The binder covers a surface of peptide-methionine (R)-S-oxide reductase from Jannaschia where leucine-rich helical segments lie beside loops bearing charged, polar and hydrophobic side chains. All structures and effects described here are computed, and none rests on a binding measurement.

Target sequence: MTDVSRRALLAALPAGAAATLAPAAMAEGHGDGFQYEIIRTDDEWRALLSDDEYAILREGGTERPKSDPLWDSTEAGMYACKGCDLPVYDARWKVVLDVGFLFYRHAEPDSVMTSIDRSVYGQLGGGTGDDGPVVPEGLSEDDLRALDTLLLIETHCRRCASHLGHILLVQQKLLHCINGTALNFTPETA

Starting binder, a 125-residue nanobody: QVQLQESGGGLVQAGGSLRLSCTTSGFTDSDAIISWFRQAPGEEREFVGAILRLVGLTYYADSVKGRFTISRDNAKNTFYLQMNSLKTEDTAVYYCAANLLFGASLIDPGYYNYWGQGTQVTVSS

Predicted structure:
């Protein structure tokens, strides 16, 4: 379930002592006990999604910048979760940044949920604990506080738990930074 | 607006040392990952090491760990790659790059949006 995070981290890890990372809990609802409306087996998800879509929506991956053609679109309409068609982002909130992902100021009400992505710890040489990467040892209290500002807020579909992206501070704006691969777009007058 | 510029490349004998500089500008108050990559002729860009711009924590590829050190000088907005015990396989164009979106792979150059022009390092036997 953390395979895309593990794949991204495994691409990092051939060089480092950071161990393989624990799961991000994508398929089972991120480990907090919330019961999602749509639960499918891995085989069912693989039948619905392309390999690239599966890697992102089910394994928590991130697409390459500018790879999805909608990143710079200003067309009005609704972006829905590709896994279940729940409307998640209205284009009225979209912010185009020359970074190459789909950015939004707001999600649709009751459409997305969040979890903590601790993958930065593994990328910085931390070990692996029961709940994934753990903070690197030997840091001062000030360094630990500063490091906590780098924990990512993962966001995912409220209905099917599919990974969508992260909420980040980007160029001094607090934005949802979303994989276009995880979304379907319907124009306003479609 | 974010800009990076490398300097300090050159010719050095195997076993020698060289220090590269990456002068930066245009960063916000938020942290960023500053990384060194290298590219030998005919090869893909390879991750060398990273430093968090504000926190100062570092991470290195196994191939350079113990030989290369990344440091910073906040007063000059400059990051350094100190390369010791150089080998002929360290010959490459070295790039510094910035990643402002911490949620992507640290080592994959495709997730870095800001790059310097590169500086050539040649290690002779």
């Amino acid at each position: 379930m953390t395979d895309v995070s593990r794949r991204a981290l495994l691409a990092a890890l051939p060089a480092g002592a950071a161990a393989t990372l624990a799961p991000a809990a994508m398929a089972e609802g991120h480990g907090d006990g919330f019961q999602y409306e749509i639960i499918r087996t891995d085989d069912e998800w693989r039948a619905l999604l392309s390999d690239d879509e599966y890697a992102i929506l089910r394994e928590g991956g991130t697409e390459r910048p500018k790879s999805d053609p909608l990143w710079d679109s200003t067309e009005a309409g609704m972006y829905a979760c590709k896994g279940c068609d729940l409307p998640v982002y209205d284009a009225r909130w979209k912010v185009v940044l020359d970074v190459g992902f789909l950015f939004y100021r707001h999600a649709e009400p009751d459409s997305v949920m969040t979890s903590i992505d601790r993958s930065v710890y593994g990328q910085l040489g931390g070990g692996t604990g029961d709940d994934g990467p753990v903070v690197p040892e030997g840091l001062s209290e000030d360094d630990l506080r500063a490091l906590d500002t780098l924990l990512l807020i993962e966001t995912h579909c409220r209905r099917c738990a599919s990974h969508l992206g992260h909420i980040l501070l980007v160029q001094q704006k607090l934005l949802h930074c979303i994989n276009g691969t995880a979304l379907n777009f319907t124009p306003e007058t479609a | 607006q974010v800009q990076l510029q490398e300097s300090g490349g050159g010719l050095v004998q195997a076993g020698g040392s060289l220090r590269l500089s990456c002068t930066t500008s245009g960063f916000t108050d938020s942290d960023a990952i500053i990384s060194w990559f290298r590219q030998a002729p005919g090869e893909e860009r390879e991750f060398v090491g990273a430093i968090l711009r504000l926190v100062g924590l570092t991470y290195y590829a196994d191939s350079v760990k113990g030989r290369f050190t990344i440091s910073r000088d906040n007063a000059k907005n400059t990051f350094y790659l100190q390369m010791n015990s150089l080998k002929t396989e360290d010959t490459a164009v070295y790039y510094c790059a910035a990643n402002l979106l911490f949620g992507a792979s640290l080592i994959d150059p495709g997730y870095y949006n800001y790059w310097g022009q590169g500086t050539q390092v040649t290690v002779s036997s």

Numbering is sequential along each chain and follows no antibody scheme. Initially, binder CDR2 rests against target L124, A146, L147 and L150, CDR3 reaches target T62 to P65, V99, F101 and Q123, and CDR1 meets target Q172. Each candidate is made from, and compared with, the current lead, at first the starting binder.

## Candidate 1: N113D

Should the binder carry N113D, its affinity for the target is predicted to fall. In the current lead, CDR3 residue N113 hydrogen-bonds to the backbone of target V99. Aspartate is similar in shape but adds a charge and lacks the amide donor, which may cost that bond, although the candidate cannot be placed reliably on the target. N113 is retained.

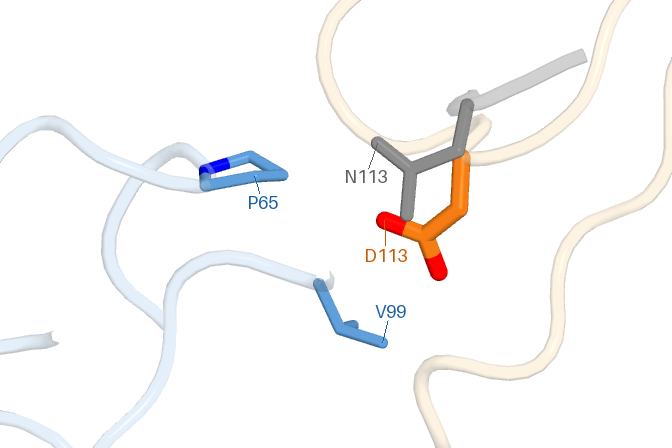
Binder N113D near target P65 and V99, with the old side chain in gray, the new one in orange and target residues in blue. The close-ups each come from a single predicted structure, whose polar contacts are dashed; only those that persist from model to model count as bonds in the text.

## Candidate 2: Y111D

Within the binder, the Y111D substitution decreases predicted affinity. CDR3 residue Y111 lies along target T62, E63, R64 and P65 and hydrogen-bonds to the T62 backbone. The candidate's binding geometry is uncertain, but a short carboxylate probably cannot cover this loop as the aromatic ring does. The current lead stands.

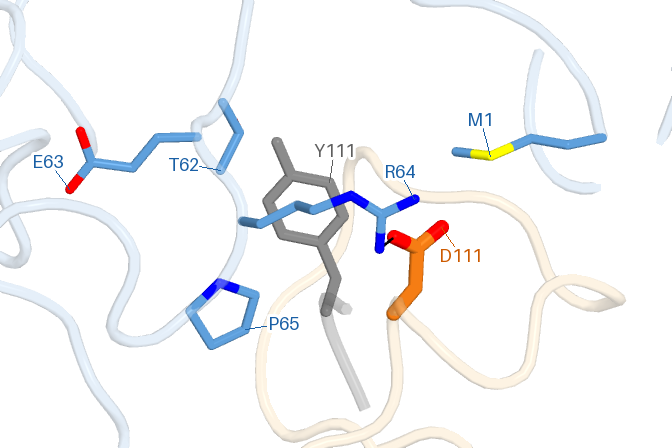
Binder Y111D with target T62, E63, R64 and P65.

## Candidate 3: L106I and G110E

The sequence containing L106I and G110E is predicted to bind about as tightly as the current lead. In CDR3, L106 rests against target Q123, while G110 only grazes target R64 and P65. No dependable placement emerges for the candidate, so contacts cannot explain the apparent tolerance. Neither substitution is kept.

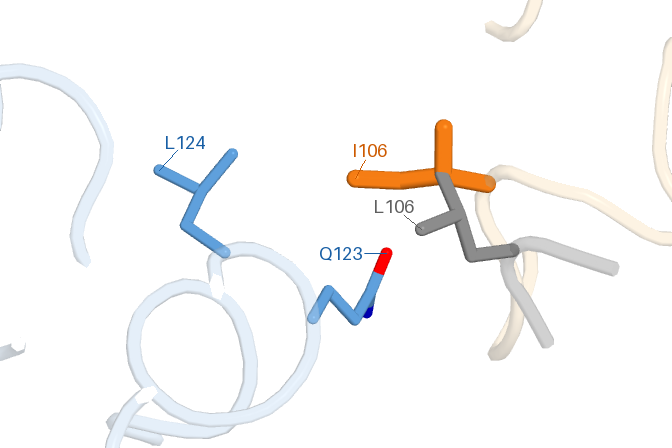
Binder L106I beside target Q123 and L124.

## Candidate 4: L101T and G103S

Should the binder carry L101T and G103S, its affinity is expected to rise. In CDR3, L101 contacts target V99 and F101, whereas the smaller T101 keeps only the latter. Binder G103 brushes target T62 and L152, and S103 only T62. Between the substituted sites, binder F102 gains packing against target L152. The loop may therefore seat its aromatic ring better, although neither substitution can be credited alone. Both enter the current lead.

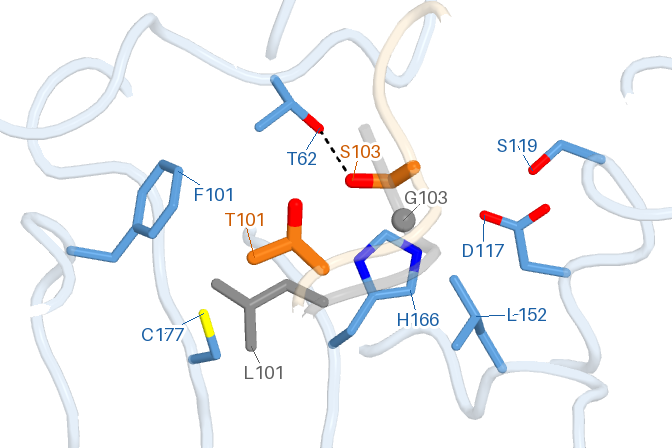
Binder L101T and G103S among target residues including T62, F101, L152 and C177.

## Candidate 5: D29S

Within the binder, D29S leaves computed affinity essentially unaltered. CDR1 residue D29 makes only marginal contact with target Q172, and serine makes no persistent contact. Neither small polar side chain appears to contribute much, and the substitution is not adopted.

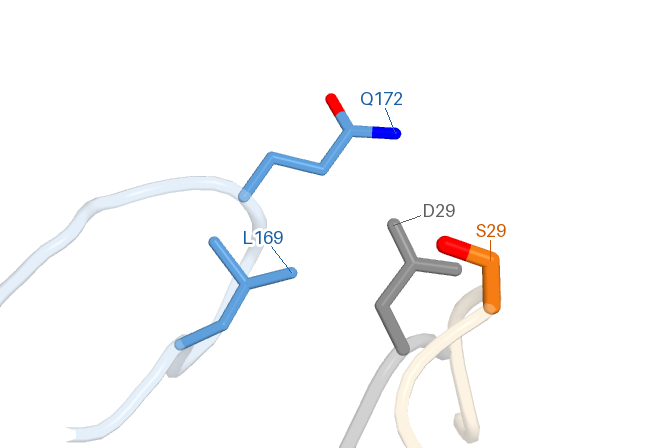
Binder D29S near target L169 and Q172.

## Candidate 6: A104G

The sequence containing A104G is predicted to bind the target more tightly. This CDR3 position hydrogen-bonds through its backbone to target Q123 both before and after, so the contacts do not explain the gain. Removing the methyl group may relieve crowding or allow a more favorable backbone conformation. A104G is carried forward.

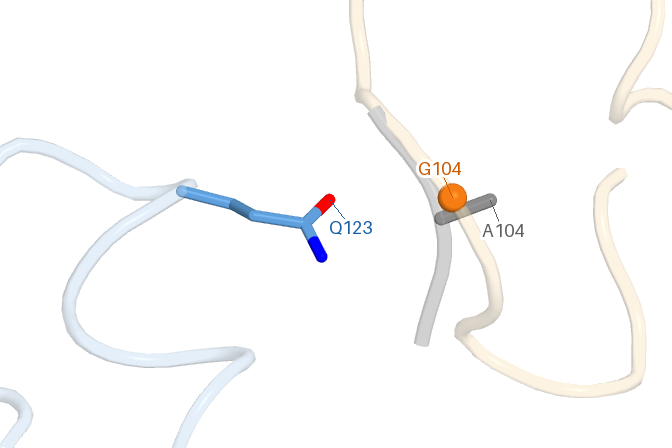
Binder A104G beside target Q123.

## Candidate 7: L106T and Y114T

Should the binder carry L106T and Y114T, both in CDR3, its predicted affinity holds steady. Binder L106 lies against target Q123 and forms a backbone hydrogen bond to it; threonine loses the packing but still hydrogen-bonds to Q123. Binder Y114 skims target D98 and Q171, while T114 has no lasting contact. The lost interactions seem minor or compensated, and the current lead is unchanged.

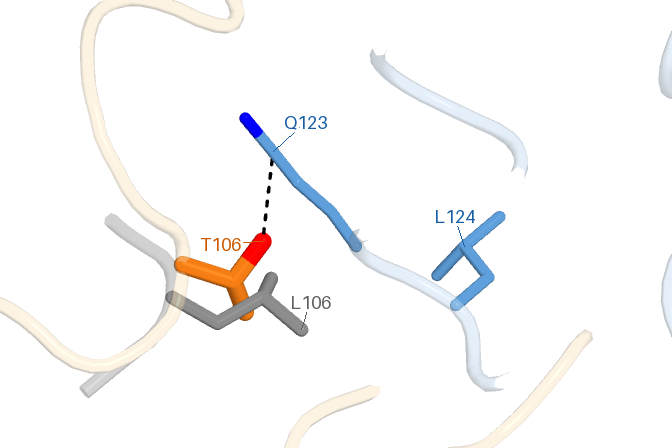
Binder L106T with target Q123 and L124.

## Candidate 8: D29F

Within the binder, D29F increases modelled affinity. D29 has no stable target contact in the current lead, whereas phenylalanine settles against target V99, F103, L168 and V170. Its CDR1 neighbors gain backbone-to-backbone hydrogen bonds, T28 with target Q171 and S30 with target L169, as T28 leaves target Q172. Since serine at position 29 makes little difference, the gain probably comes from burying a ring in this hydrophobic patch and aligning the adjacent backbone, more than from removing a charge. D29F joins the current lead.

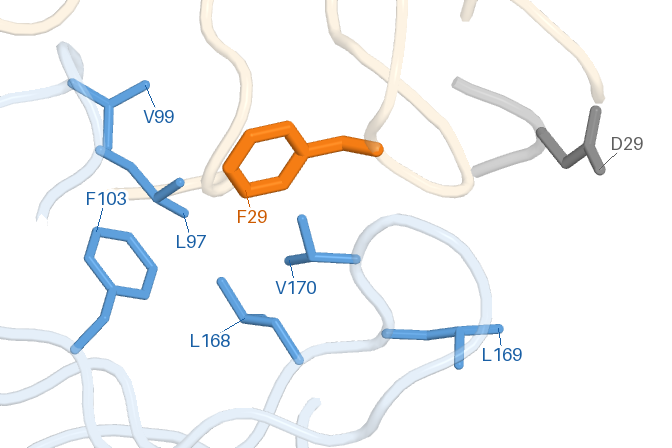
Binder D29F near target V99, F103, L168 and V170, with the old binder superposed on the new pose.

## Candidate 9: T101P

The sequence containing T101P is predicted to bind far more loosely. Binder T101 now nestles against target F101, L168 and C177, but proline makes only glancing contact with target L152. Binder S30 also loses its hydrogen bond and packing with target L169, and binder L57 leaves target D143. Proline restricts the backbone and lacks an amide hydrogen, so it may distort CDR3 enough to unsettle the other loops. T101 stays.

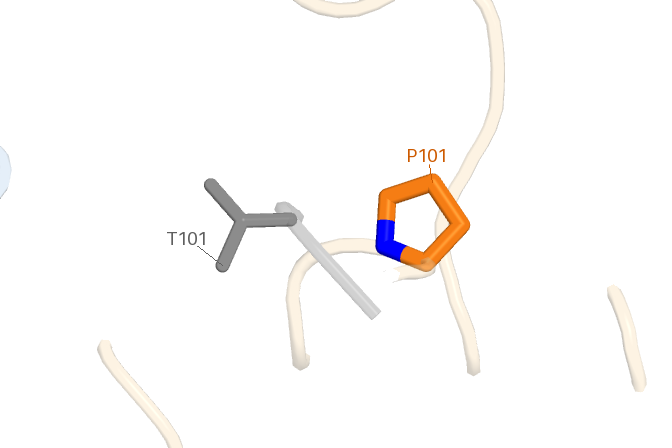
Binder T101P, with the old binder superposed on the new pose and no target residue near enough to draw.

## Candidate 10: Y59Q

Should the binder carry Y59Q, its affinity is expected to stay about level. Both side chains at this CDR2 position contact target L124, suggesting that the ring is dispensable. Nearby, binder V55 gains target D143, while binder L57 exchanges D143 for target L124 and P136. Y59Q is not carried forward.

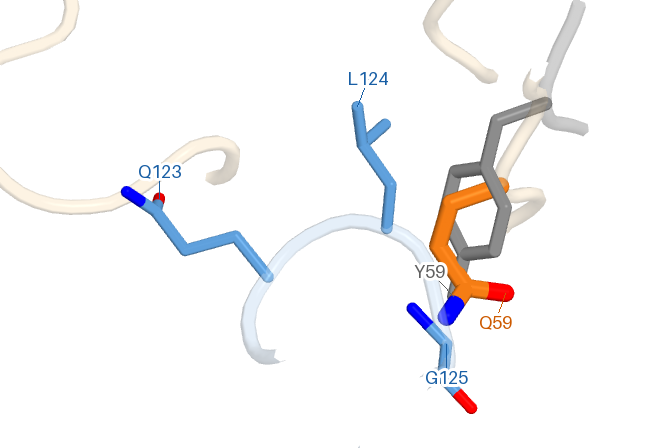
Binder Y59Q beside target Q123, L124 and G125.

## Candidate 11: T28N and F29W

Within the binder, T28N and F29W together sharply decrease predicted affinity. Binder position 28 trades its backbone bond and packing with target Q171 for contact with Q172. W29 finds no steady partner, vacating the hydrophobic patch that F29 occupies. The binder shifts, its S30 disengaging from target L169 while its T101 gains target F103. Tryptophan may be too bulky for the patch, but its effect cannot be separated from that of T28N. Both are discarded.

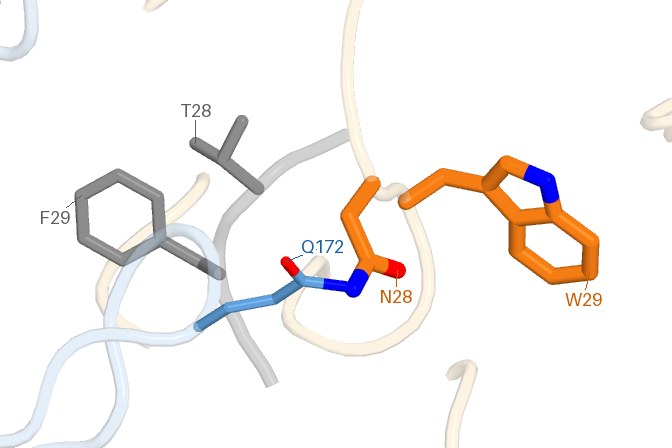
Binder T28N and F29W near target Q172, with the old binder superposed on the new pose.

## Candidate 12: G104M and D108Y

The sequence containing G104M and D108Y is computed to bind much more loosely. In the current lead's CDR3, G104 bonds through its backbone to target Q123, and D108 forms a salt bridge with target R64. The candidate has no reliable placement. Tyrosine removes the complementary charge, and methionine may crowd a site where glycine already outperforms alanine; either or both could be responsible. Neither is kept.

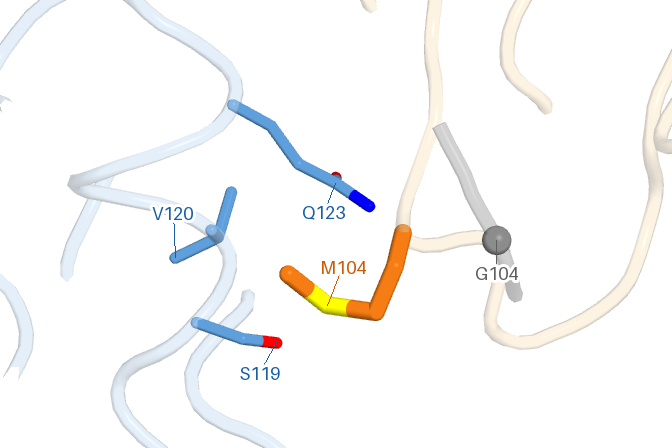
Binder G104M near target S119, V120 and Q123, with the candidate superposed on the earlier design's pose.

## Candidate 13: F29L and S30R

Should the binder carry F29L and S30R, its predicted affinity falls steeply. Binder F29 contacts target V99, F103, L168 and V170, while S30 pairs with target L169. Leucine may fill the patch less fully, and arginine may be hard to accommodate beside the strand. The new geometry is too uncertain to test either idea. The current lead stands.

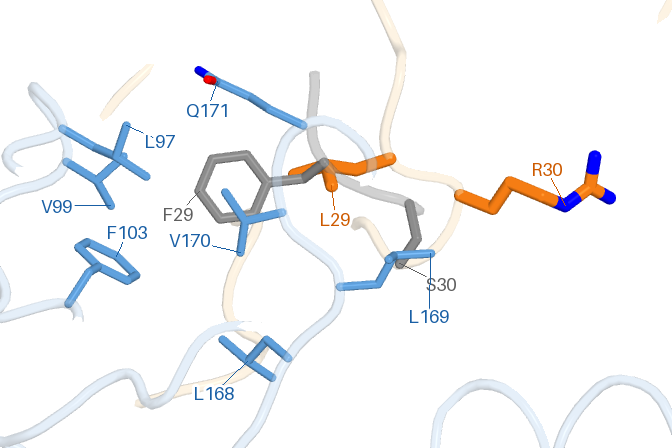
Binder F29L and S30R with target V99, F103 and L168 to Q171.

## Candidate 14: S30N

Within the binder, S30N does not appreciably alter modelled affinity. Asparagine preserves both the packing and the backbone-to-backbone hydrogen bond with target L169, consistent with an interaction made chiefly by the main chain. S30 is retained.

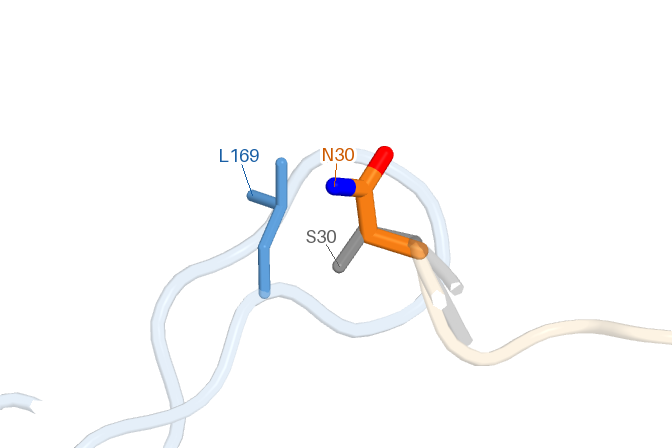
Binder S30N beside target L169.

## Candidate 15: S30A and Y114F

The sequence containing S30A and Y114F is expected to bind with about the same tightness. Alanine keeps serine's contacts with target L169. Binder Y114 now hydrogen-bonds to the backbone of target D98, whereas phenylalanine, lacking the hydroxyl, only grazes that residue. Neither hydroxyl appears essential, and the current lead is unchanged.

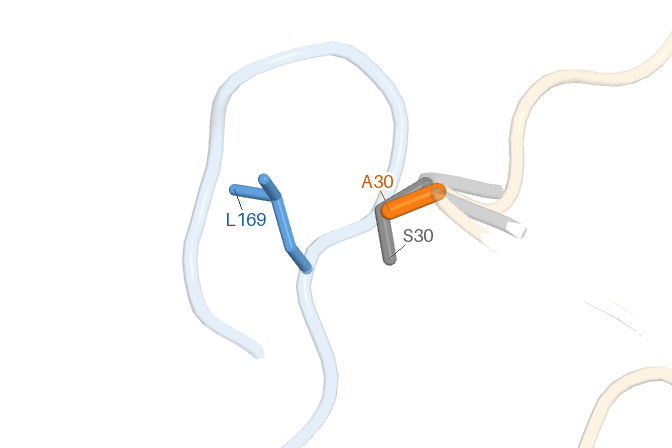
Binder S30A beside target L169.

## Candidate 16: Y111L and Y114T

Should the binder carry Y111L and Y114T, its affinity is predicted to drop greatly. Leucine loses tyrosine's hydrogen bond to target T62 and scarcely reaches the T62 to P65 loop, while T114 loses the bond to target D98. New contacts, from binder L57 to target L139 and binder L100 to target V99, do not compensate. Earlier candidates tolerate changes at position 114, making Y111L the likelier cause, though it is not tested alone. Neither substitution is adopted.

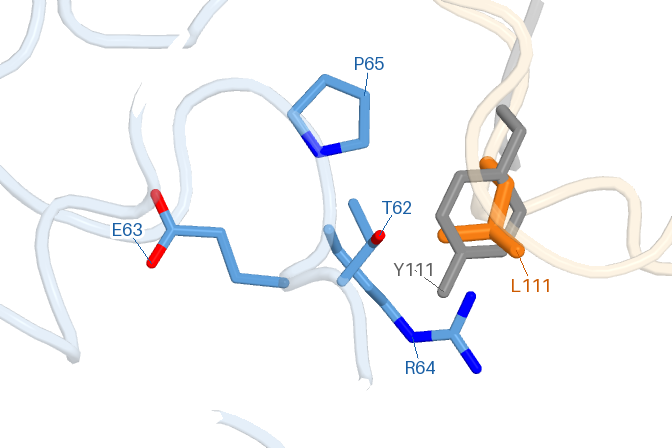
Binder Y111L with target T62, E63, R64 and P65.

## The resulting design

Candidate 8 is the best design overall, combining D29F, L101T, G103S and A104G. It is predicted to bind far better than the starting binder, with moderate confidence in the modelled interface.

Final sequence: QVQLQESGGGLVQAGGSLRLSCTTSGFTFSDAIISWFRQAPGEEREFVGAILRLVGLTYYADSVKGRFTISRDNAKNTFYLQMNSLKTEDTAVYYCAANLTFSGSLIDPGYYNYWGQGTQVTVSS

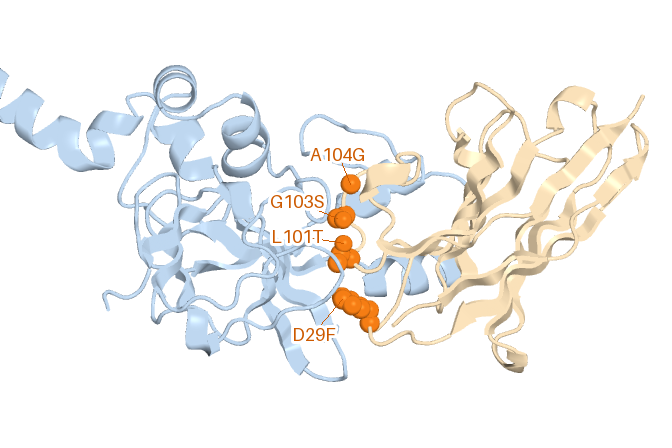
The whole final complex, with the target in pale blue, the binder in pale orange and side chains that differ from the start as orange spheres.

In CDR1, the predictions favor phenylalanine at position 29 against target V99, F103, L168 and V170, flanked by backbone hydrogen bonds to target L169 and Q171. In CDR3, they favor T101 and S103 together around F102, which meets target L152, and glycine at 104 beside target Q123. They also favor retaining Y111 along the target's T62 to P65 loop, the N113 amide at the backbone of target V99 and, less certainly, acidic D108 opposite target R64. Hydrophobic CDR2 residues L52, V55 and L57 cover the target helix around A146 to L150, though alternatives there are untested.

Binder positions 30, 59, 106 and 114 accept some variation with little predicted effect. The predictions argue against proline at 101 and aspartate at 111 or 113. On the evidence of paired substitutions, they also disfavor replacing F29 with leucine or tryptophan, adding bulk at 104 while removing the charge at 108, and exchanging the Y111 ring for an aliphatic side chain.